The target was a bacterial thioesterase domain-containing protein.

Target sequence: MSDLKLPTTGLTIDEFVAMMPQGMGALNEKMGLVITEISAERIVATMPVEGNTQPYGLLHGGASVVLAETLGSIGSAIHAAPDKIAVGVDINATHHRAATSGTVTGTATPIHLGRSMAAFEVVITNEEGKRVCTSRITCALLDKP

Starting antibody Fv, numbered sequentially along each chain: VH: QVQLQESGPGLVKPSETLSLTCTVSGFSVDNGVLHWVRQAPGKGLEWLGVIILSSLVNYNTPFTSRLTISVDTSKNQFSLKLSSVTAADTAVYYCARSWESALDHWGQGTLVTVSS VL: EIVLTQSPDFQSVTPKEKVTITCRASQSVNKYLHWYQQKPDQSPKLLIKHADELESGIPSRFSGSGSGTDFTLTINSLEAEDAATYYCQQSKQFPWTFGQGTKLEIK

Folding the sequences together gives this model.
């Protein structure tokens, strides 16, 4: 059997969300964030521009940061479980391109998965695949209380 | 080809811990949705719990204090531990995988008897 | 917890006849309802997924229907090898649950 790269794990979003006590959480639900892929290698989610705009009608840069924070936090939590929890430490973002309509896609991939910390890169793209935002999030991995 | 196979002791004494291992081939336990299901003799199927992506677990309510599901990635295995067993825990234990939430591959099952 | 109630518990049937087994959920499971066949001393085998999708390798005489709370497994033109116990199972929410089973025997 060749070493094929599978596009999905067979995991449904309902199964994943059911693992979280508050589901996706109120902020992510308000912003329309929808997870579309979860695997050991990456996490992908979408977010609409509509409802997440800044005063001039463009996707709010902070909305991109919420998407990035969510994806990196999920990836860090998966890495930390079951022995540890993940807590956010810092996030940065560079905004390259405006998004005026439609849906943006965030893709998180690991930069570092350690014993005490994890870091993820999150790239946010528009429907044409052009880069809208680049982010890095770092989480600390703590023993469970 | 996806295959799952249970292994472990067939006899466990009351109050001790039942421990089973499922060996997985054809996919990585790191990227799987993996379940334990049991069936008492002559009875129906009972879902015990799931481990998702080798990390996230959900246990059926009666078992939350006694059940642990864990993964050994280096051996591509996942395990069940059920503590403080009684005769009511005598059953055939199955490991299984789900894909799009359907349990599409099952191990052959292993009978575990709880008896002095 | 979502309770699945199958009907009937047991049915003795004649080959070539149509068999209908029902599964009722205590609350909506949308299409997250699956059917399994279990022969004596064997593991369960997936027959129907997502209420009405036939699993690869399963004979076309098996079909499923329903959505929400009421579901049906149908065997058109029963064969002797179909003698088994049939289970429905929901995956809408944890804990996942099975129906109590329906045993089919051949007359």
């Amino acid at each position: 059997m060749s070493d094929l790269k599978l596009p999905t794990t067979g995991l449904t979003i309902d199964e994943f969300v059911a693992m979280m006590p508050q589901g996706m959480g109120a902020l992510n639900e308000k912003m329309g964030l929808v997870i579309t892929e979860i695997s050991a290698e990456r996490i992908v989610a979408t977010m609409p521009v509509e409802g997440n705009t800044q005063p001039y009608g463009l996707l709010h840069g902070g909305a991109s940061v919420v998407l990035a924070e969510t994806l990196g936090s999920i990836g860090s939590a998966i890495h930390a479980a079951p022995d540890k929890i993940a807590v956010g430490v810092d996030i940065n973002a560079t905004h390259h391109r405006a998004a005026t309509s439609g849906t943006v896609t965030g893709t998180a991939t690991p930069i570092h998965l350690g014993r005490s910390m994890a870091a993820f890169e999150v790239v946010i793209t528009n429907e044409e695949g052009k880069r809208v935002c680049t982010s890095r999030i770092t989480c600390a991995l703590l023993d469970k209380p | 080809q996806v295959q799952l196979q249970e292994s472990g002791p067939g006899l466990v004494k009351p109050s001790e811990t039942l421990s089973l291992t499922c060996t997985v081939s054809g996919f990585s336990v790191d990227n799987g949705v993996l379940h334990w299901v049991r069936q008492a003799p002559g009875k129906g199927l009972e879902w015990l719990g799931v481990i998702i992506l080798s990390s996230l677990v959900n246990y059926n309510t009666p078992f939350t204090s006694r059940l642990t599901i864990s993964v050994d990635t280096s051996k591509n295995q996942f395990s069940l531990k059920l503590s403080s067993v009684t005769a009511a825990d005598t059953a055939v234990y199955y490991c299984a995988r789900s894909w799009e939430s359907a349990l599409d591959h099952w191990g052959q099952g292993t009978l575990v008897t709880v008896s002095s | 917890e979502i309770v699945l109630t199958q009907s009937p518990d047991f049915q003795s049937v004649t080959p070539k006849e149509k068999v209908t087994i029902t599964c009722r959920a205590s609350q909506s499971v949308n299409k997250y309802l699956h059917w399994y066949q279990q022969k004596p001393d064997q593991s369960p085998k997936l027959l129907i997924k997502h209420a009405d999708e036939l699993e690869s390798g399963i004979p076309s005489r098996f079909s499923g229907s329903g959505s929400g709370t009421d579901f049906t497994l149908t065997i058109n033109s029963l064969e002797a090898e179909d003698a088994a116990t049939y289970y429905c199972q929901q995956s809408k929410q944890f804990p996942w649950t099975f129906g109590q089973g329906t045993k089919l025997e051949i007359k």

All structures and changes in binding described here came from computation, not from measurement.

Round 1 made heavy-chain Asn58Met, which ranked about level with the starting design. In CDR-H2, Asn58 had rested against target Met19, and methionine did the same. Trading a polar amide for a hydrophobic side chain brought no clear benefit, even though heavy-chain Leu53 also gained a contact with target Thr9. The starting design remained the template, the sequence on which further mutations were made.

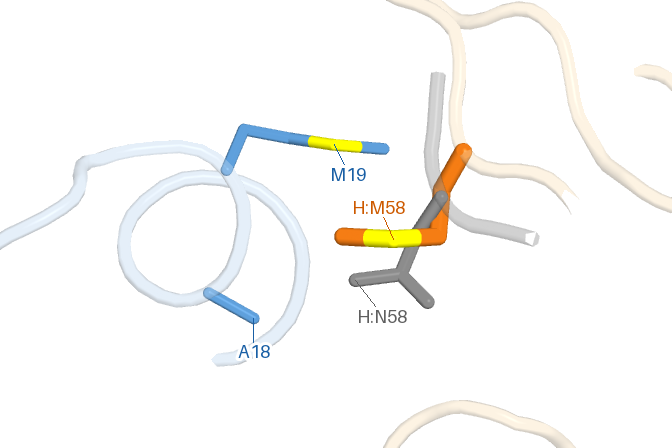
Heavy-chain Asn58Met beside target Ala18 and Met19, with the old side chain in gray, the new one in orange and target residues in blue. The close-ups each come from a single predicted structure, whose polar contacts are dashed; the description keeps to bonds found in a majority of the models.

Round 2 combined heavy-chain Ser55Thr/Asn58Asp with light-chain Tyr32Phe and scored far below the template. Ser55 and Asn58 had touched target Ala81 and Met19, respectively, while Tyr32 in CDR-L1 had hydrogen-bonded to target Asp14. The variant could not be placed reliably on the target. Losing the tyrosine hydroxyl, putting a charge beside methionine or adding a branch at position 55 could each have contributed.

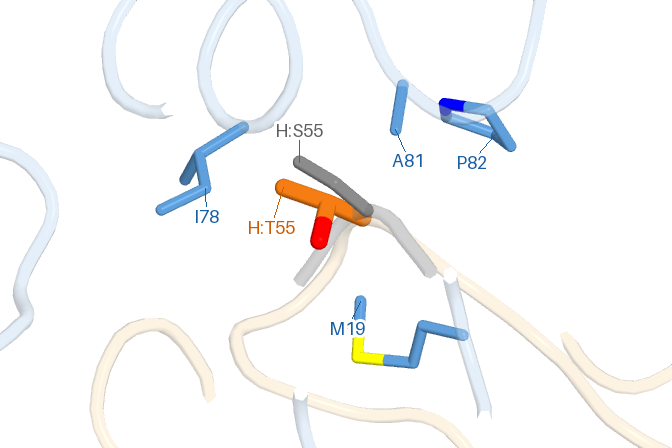
Heavy-chain Ser55Thr with target Met19, Ile78, Ala81 and Pro82.

In round 3, light-chain Phe94Leu was predicted to bind more weakly. The CDR-L3 phenylalanine had lain across Glu15, Ala18 and Met19 on a target helix. The leucine variant gave no dependable binding geometry, but a smaller aliphatic side chain plausibly covered this surface less well than a flat ring.

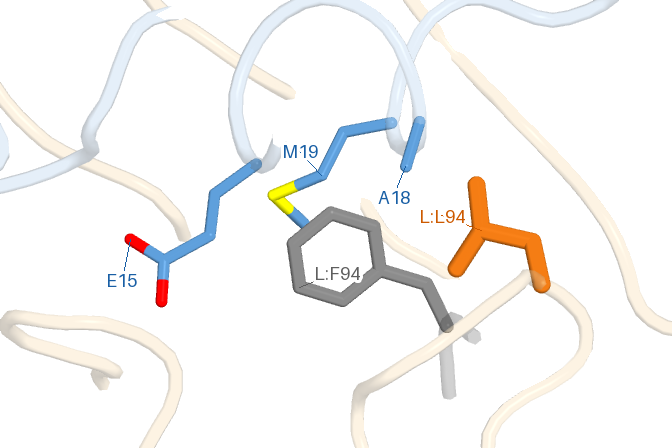
Light-chain Phe94Leu next to target Glu15, Ala18 and Met19.

Round 4 introduced light-chain Tyr32Lys, which ranked better. The tyrosine's hydrogen bond to target Asp14 gave way to a salt bridge, and heavy-chain Ser101 gained a hydrogen bond to target Glu15. A positive charge probably suited this acidic stretch of helix better than a neutral hydroxyl. This variant became the template.

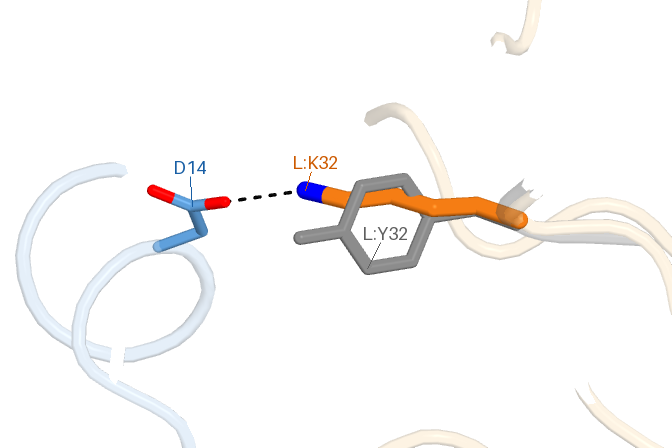
Light-chain Tyr32Lys and target Asp14.

Round 5, heavy-chain Ser55Met/Trp99Phe/Ser101Asn, was far inferior by the score. In the template, Ser55 hydrogen-bonded to the backbone of target Ile78 and touched Ala81. In CDR-H3, Trp99 lay along the target loop at Pro7, Thr9 and Gly10, and Ser101 bonded to target Glu15. The new contacts were uncertain. Removing the Ser55 hydroxyl and shrinking the ring at position 99 were both plausible costs, though the round could not separate the mutations.

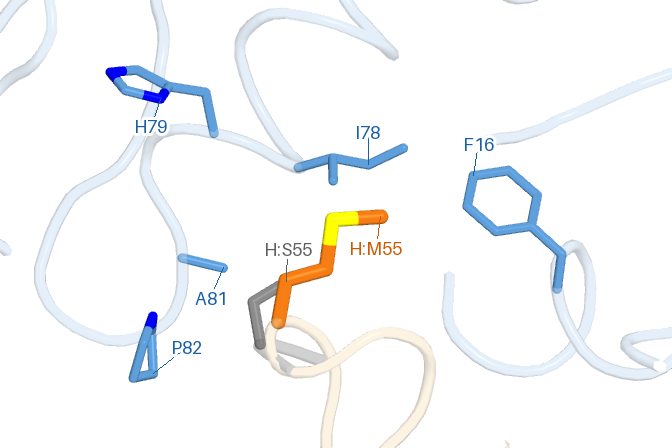
Heavy-chain Ser55Met overlaid on the template's pose, near target Phe16, Ile78 and Ala81.

Round 6 joined heavy-chain Val33Asn/Asn58Tyr to light-chain Phe94Ile and ranked far worse. Val33 in CDR-H1 had met target Leu11, Asn58 had met Met19, and Phe94 had covered Ala18 and Met19. No trustworthy complex emerged for comparison. A polar amide may have been a poor partner for leucine, and the loss of the light-chain ring echoed round 3, but the bulk of the new tyrosine could also have mattered.

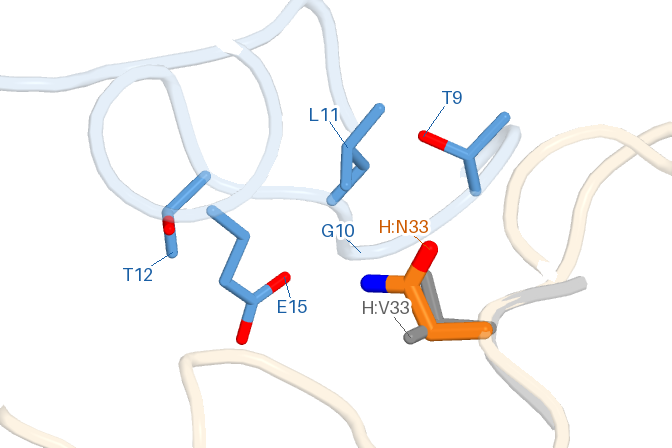
Heavy-chain Val33Asn superimposed on the template's pose, with target Thr9, Leu11 and Glu15.

In round 7, heavy-chain Ser101Asn with light-chain Trp96Tyr scored below the template. Asn101 kept the hydrogen bond to target Glu15 and added both a bond and packing with Thr12. In CDR-L3, Tyr96 hydrogen-bonded to target Glu15, against which the tryptophan had packed. The added polar contacts may not have repaid the cost of shedding water or losing the broad indole surface.

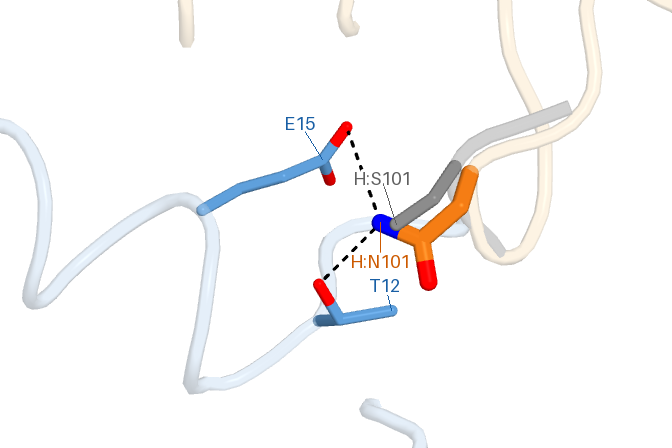
Heavy-chain Ser101Asn with target Thr12 and Glu15.

Round 8 made heavy-chain Asn31Glu/Glu100Ala, and the pair was predicted to bind more tightly. Asn31 in CDR-H1 had packed against target Thr9, whereas Glu31 only grazed Thr8 and Thr9. Ala100 in CDR-H3 preserved the main-chain hydrogen bond with target Gly10 and gained a contact with Lys5. That bond did not use the glutamate side chain, so alanine may have offered a compact fit with no carboxylate to desolvate, although its effect was not isolated. Both mutations entered the template.

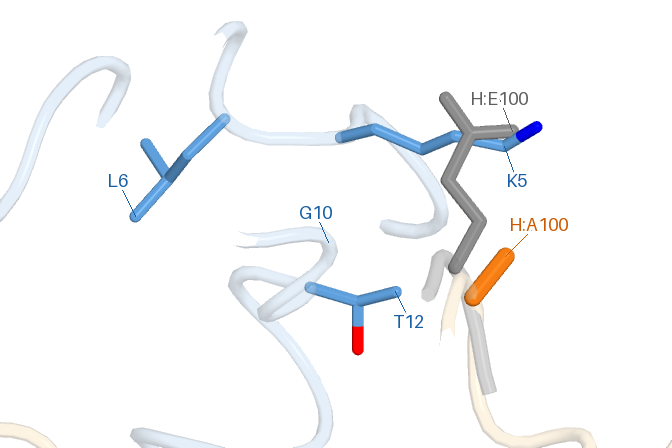
Heavy-chain Glu100Ala among target Lys5, Leu6, Gly10 and Thr12.

Round 9 paired heavy-chain Ser55Leu with light-chain Phe94Trp and ranked far worse. How this variant sat on the target was unresolved. Leucine had no hydroxyl to offer the backbone of target Ile78, and tryptophan may have been too large for the phenylalanine's place over target Ala18 and Met19.

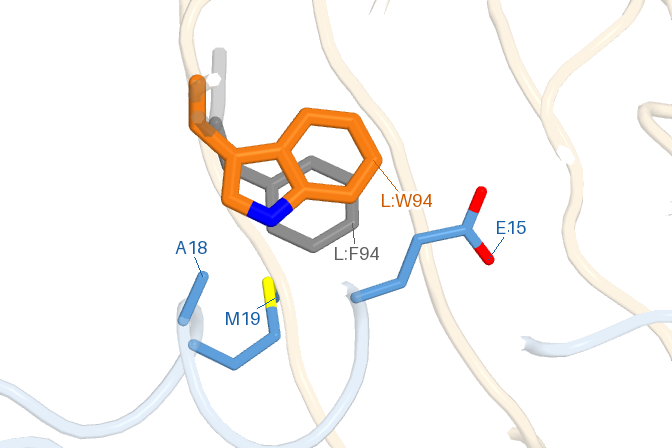
Light-chain Phe94Trp beside target Glu15, Ala18 and Met19.

Heavy-chain Gly32Thr/Ile52Asp, in round 10, scored far below the template. Gly32 had only brushed target Thr9, but Ile52 in CDR-H2 had nestled against Leu11, Phe16 and Met19. With no reliable model of the variant, a likely explanation was the cost of placing a carboxylate in that hydrophobic patch. Replacing glycine with a branched residue might also have strained CDR-H1.

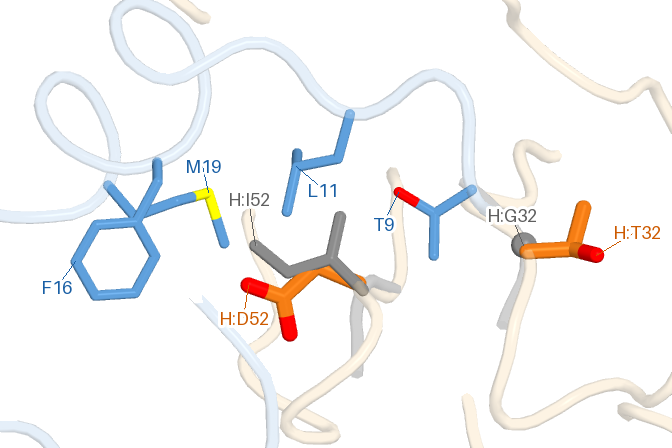
Heavy-chain Gly32Thr/Ile52Asp overlaid on the template's pose, with target Thr9, Leu11, Phe16 and Met19.

Round 11 made the reversion heavy-chain Glu31Asn, which was inferior by the score. Where glutamate had made little contact, asparagine packed against target Thr9 and hydrogen-bonded to Glu41 and the backbone of Ala40. Heavy-chain Leu53 gained target Thr9 and Ser39 but lost Phe16. That lost hydrophobic contact may have counted, but the contacts did not clearly explain the result. In this background glutamate was preferred, and it stayed.

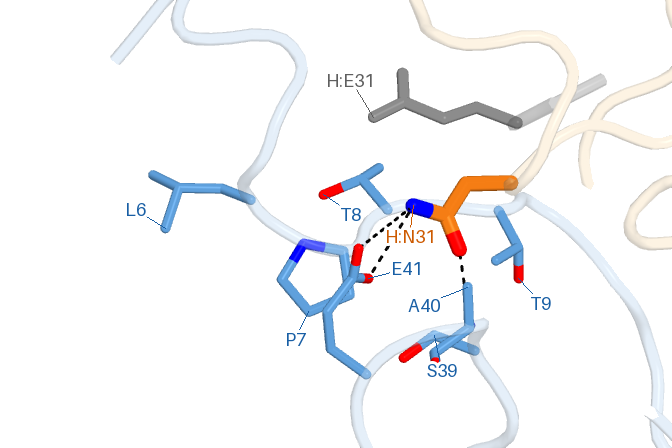
Heavy-chain Glu31Asn with target Thr8, Thr9, Ser39, Ala40 and Glu41.

In round 12, heavy-chain Ser55Tyr was predicted to bind far more weakly. Serine had fitted beside target Ala81 while bonding to the Ile78 backbone, and the tyrosine variant had no well-defined placement. This single mutation suggested a tight site suited to a small hydrogen-bonding side chain, consistent with the earlier combinations carrying threonine, methionine or leucine there.

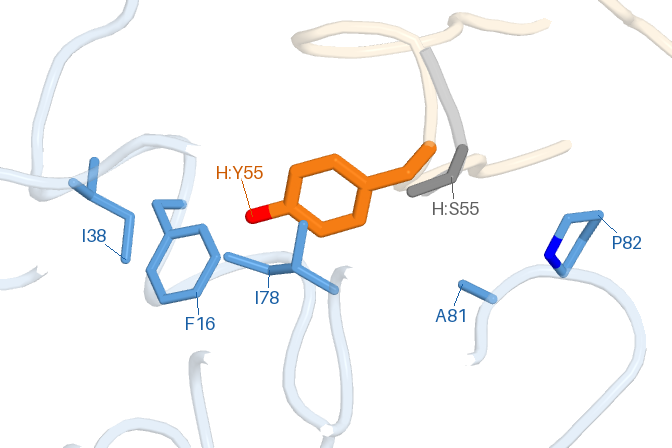
Heavy-chain Ser55Tyr superimposed on the template's pose, near target Phe16, Ile38, Ile78 and Ala81.

Round 13 tried heavy-chain Glu31Thr and scored about the same as the template. Threonine packed against target Thr9, which glutamate had only skimmed. Closer contact at this position again brought no evident advantage, and the template kept Glu31.

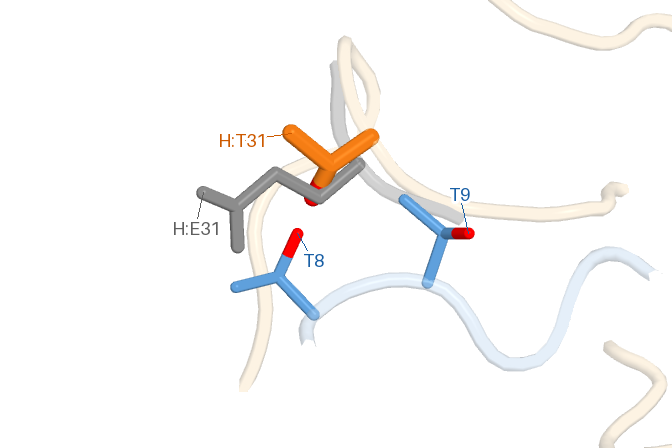
Heavy-chain Glu31Thr next to target Thr8 and Thr9.

Round 14, heavy-chain Ser55Asp/Leu56Tyr/Ser101Leu, ranked far worse. The antibody shifted on the target. Asp55 formed a salt bridge with target Lys144 in place of the serine's contacts with Ile78 and Ala81, and position 56 moved from target Phe16 to Met20 and Pro21. Leu101 exchanged the hydrogen bond to target Glu15 for packing against Leu11, Glu15 and Met19. Heavy-chain Val33, Ile52 and Leu53 all lost target Leu11. The new contacts apparently did not compensate for breaking up that hydrophobic cluster.

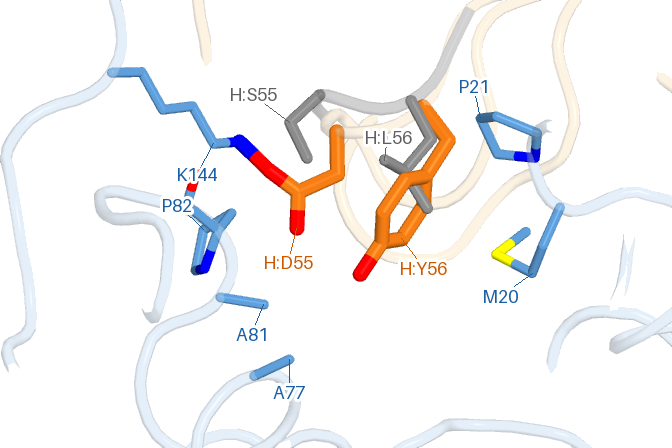
Heavy-chain Ser55Asp/Leu56Tyr, with the template laid onto the variant's pose, near target Met20, Pro21, Ala81 and Lys144.

Round 15 combined heavy-chain Asp30Lys/Glu31Asn with light-chain Phe94Tyr and was superior by the score. Asp30 in CDR-H1 had made no persistent contact, whereas Lys30 lay against target Ala40 and Glu41 and formed a salt bridge with the latter. Asn31 regained its bonds to target Glu41 and the Ala40 backbone and touched Thr9 and Ser39. Heavy-chain Leu53 also reached target Ser39, and Tyr94 retained the ring's contacts with target Ala18 and Met19. Since Glu31Asn alone had ranked worse, the gain probably involved one or both of its companions, with the new charge pair an attractive but unisolated explanation. All three mutations were carried into the template.

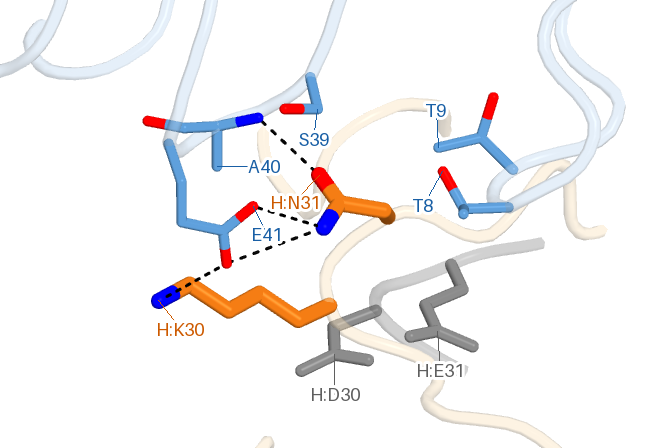
Heavy-chain Asp30Lys/Glu31Asn with target Thr9, Ser39, Ala40 and Glu41.

In round 16, heavy-chain Ser98Tyr/Ser101His with light-chain Lys32Glu scored far below the template. The two CDR-H3 serines had made only glancing contacts around target Gly10 and Glu15, while Lys32 had paired with target Asp14. The modelled complex was too uncertain to read. Reversing the charge probably turned attraction into repulsion, and the two rings may have crowded the interface.

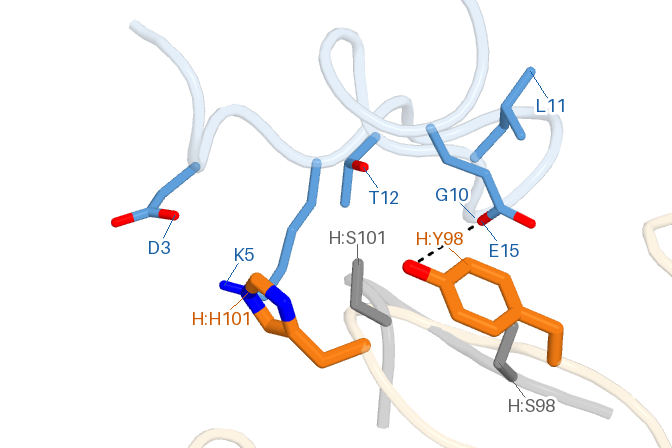
Heavy-chain Ser98Tyr/Ser101His near target Gly10, Leu11, Thr12 and Glu15.

The best design overall was the round 15 variant, which ranked far better than the start and had a confidently predicted interface. It carried heavy-chain Asp30Lys/Glu100Ala and light-chain Tyr32Lys/Phe94Tyr, with heavy-chain position 31 back at asparagine.

Final sequence: VH: QVQLQESGPGLVKPSETLSLTCTVSGFSVKNGVLHWVRQAPGKGLEWLGVIILSSLVNYNTPFTSRLTISVDTSKNQFSLKLSSVTAADTAVYYCARSWASALDHWGQGTLVTVSS VL: EIVLTQSPDFQSVTPKEKVTITCRASQSVNKKLHWYQQKPDQSPKLLIKHADELESGIPSRFSGSGSGTDFTLTINSLEAEDAATYYCQQSKQYPWTFGQGTKLEIK

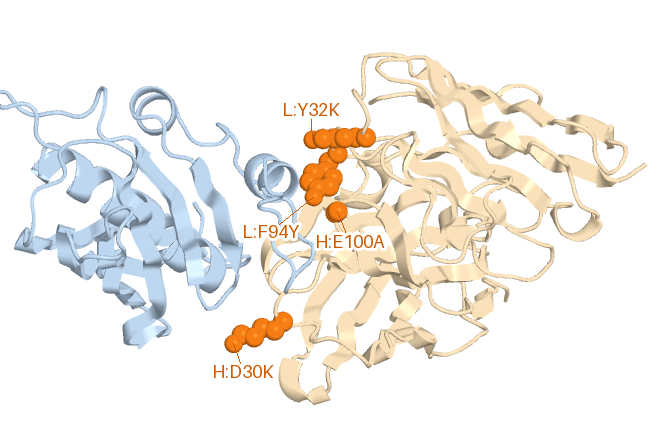
The whole final complex, with the target in pale blue, the antibody in pale orange and side chains that differ from the start as orange spheres.

The predictions favored a hydrophobic core, with heavy-chain Val33, Ile52, Leu53 and Leu56 covering target Leu11, Phe16 and Met19. They also favored lysines facing the target's acids, at light-chain 32 for Asp14 and, less certainly, at heavy-chain 30 for Glu41. Aromatic rings were preferred along the target helix, with phenylalanine or tyrosine at light-chain 94 and tryptophan at 96. Heavy-chain Trp99 and the backbone of Ala100 held the target loop around Gly10, and heavy-chain 55 was best left as serine, bonded to the backbone of target Ile78. Heavy-chain 58 tolerated methionine, and the choice at heavy-chain 31 could not be judged from its hydrogen bonds.

The clearest things to avoid were bulk at heavy-chain 55 and loss of the ring at light-chain 94. Combined mutations also argued against polar or charged residues in the hydrophobic core, larger side chains at heavy-chain 98 and 101, and an acid opposite target Asp14.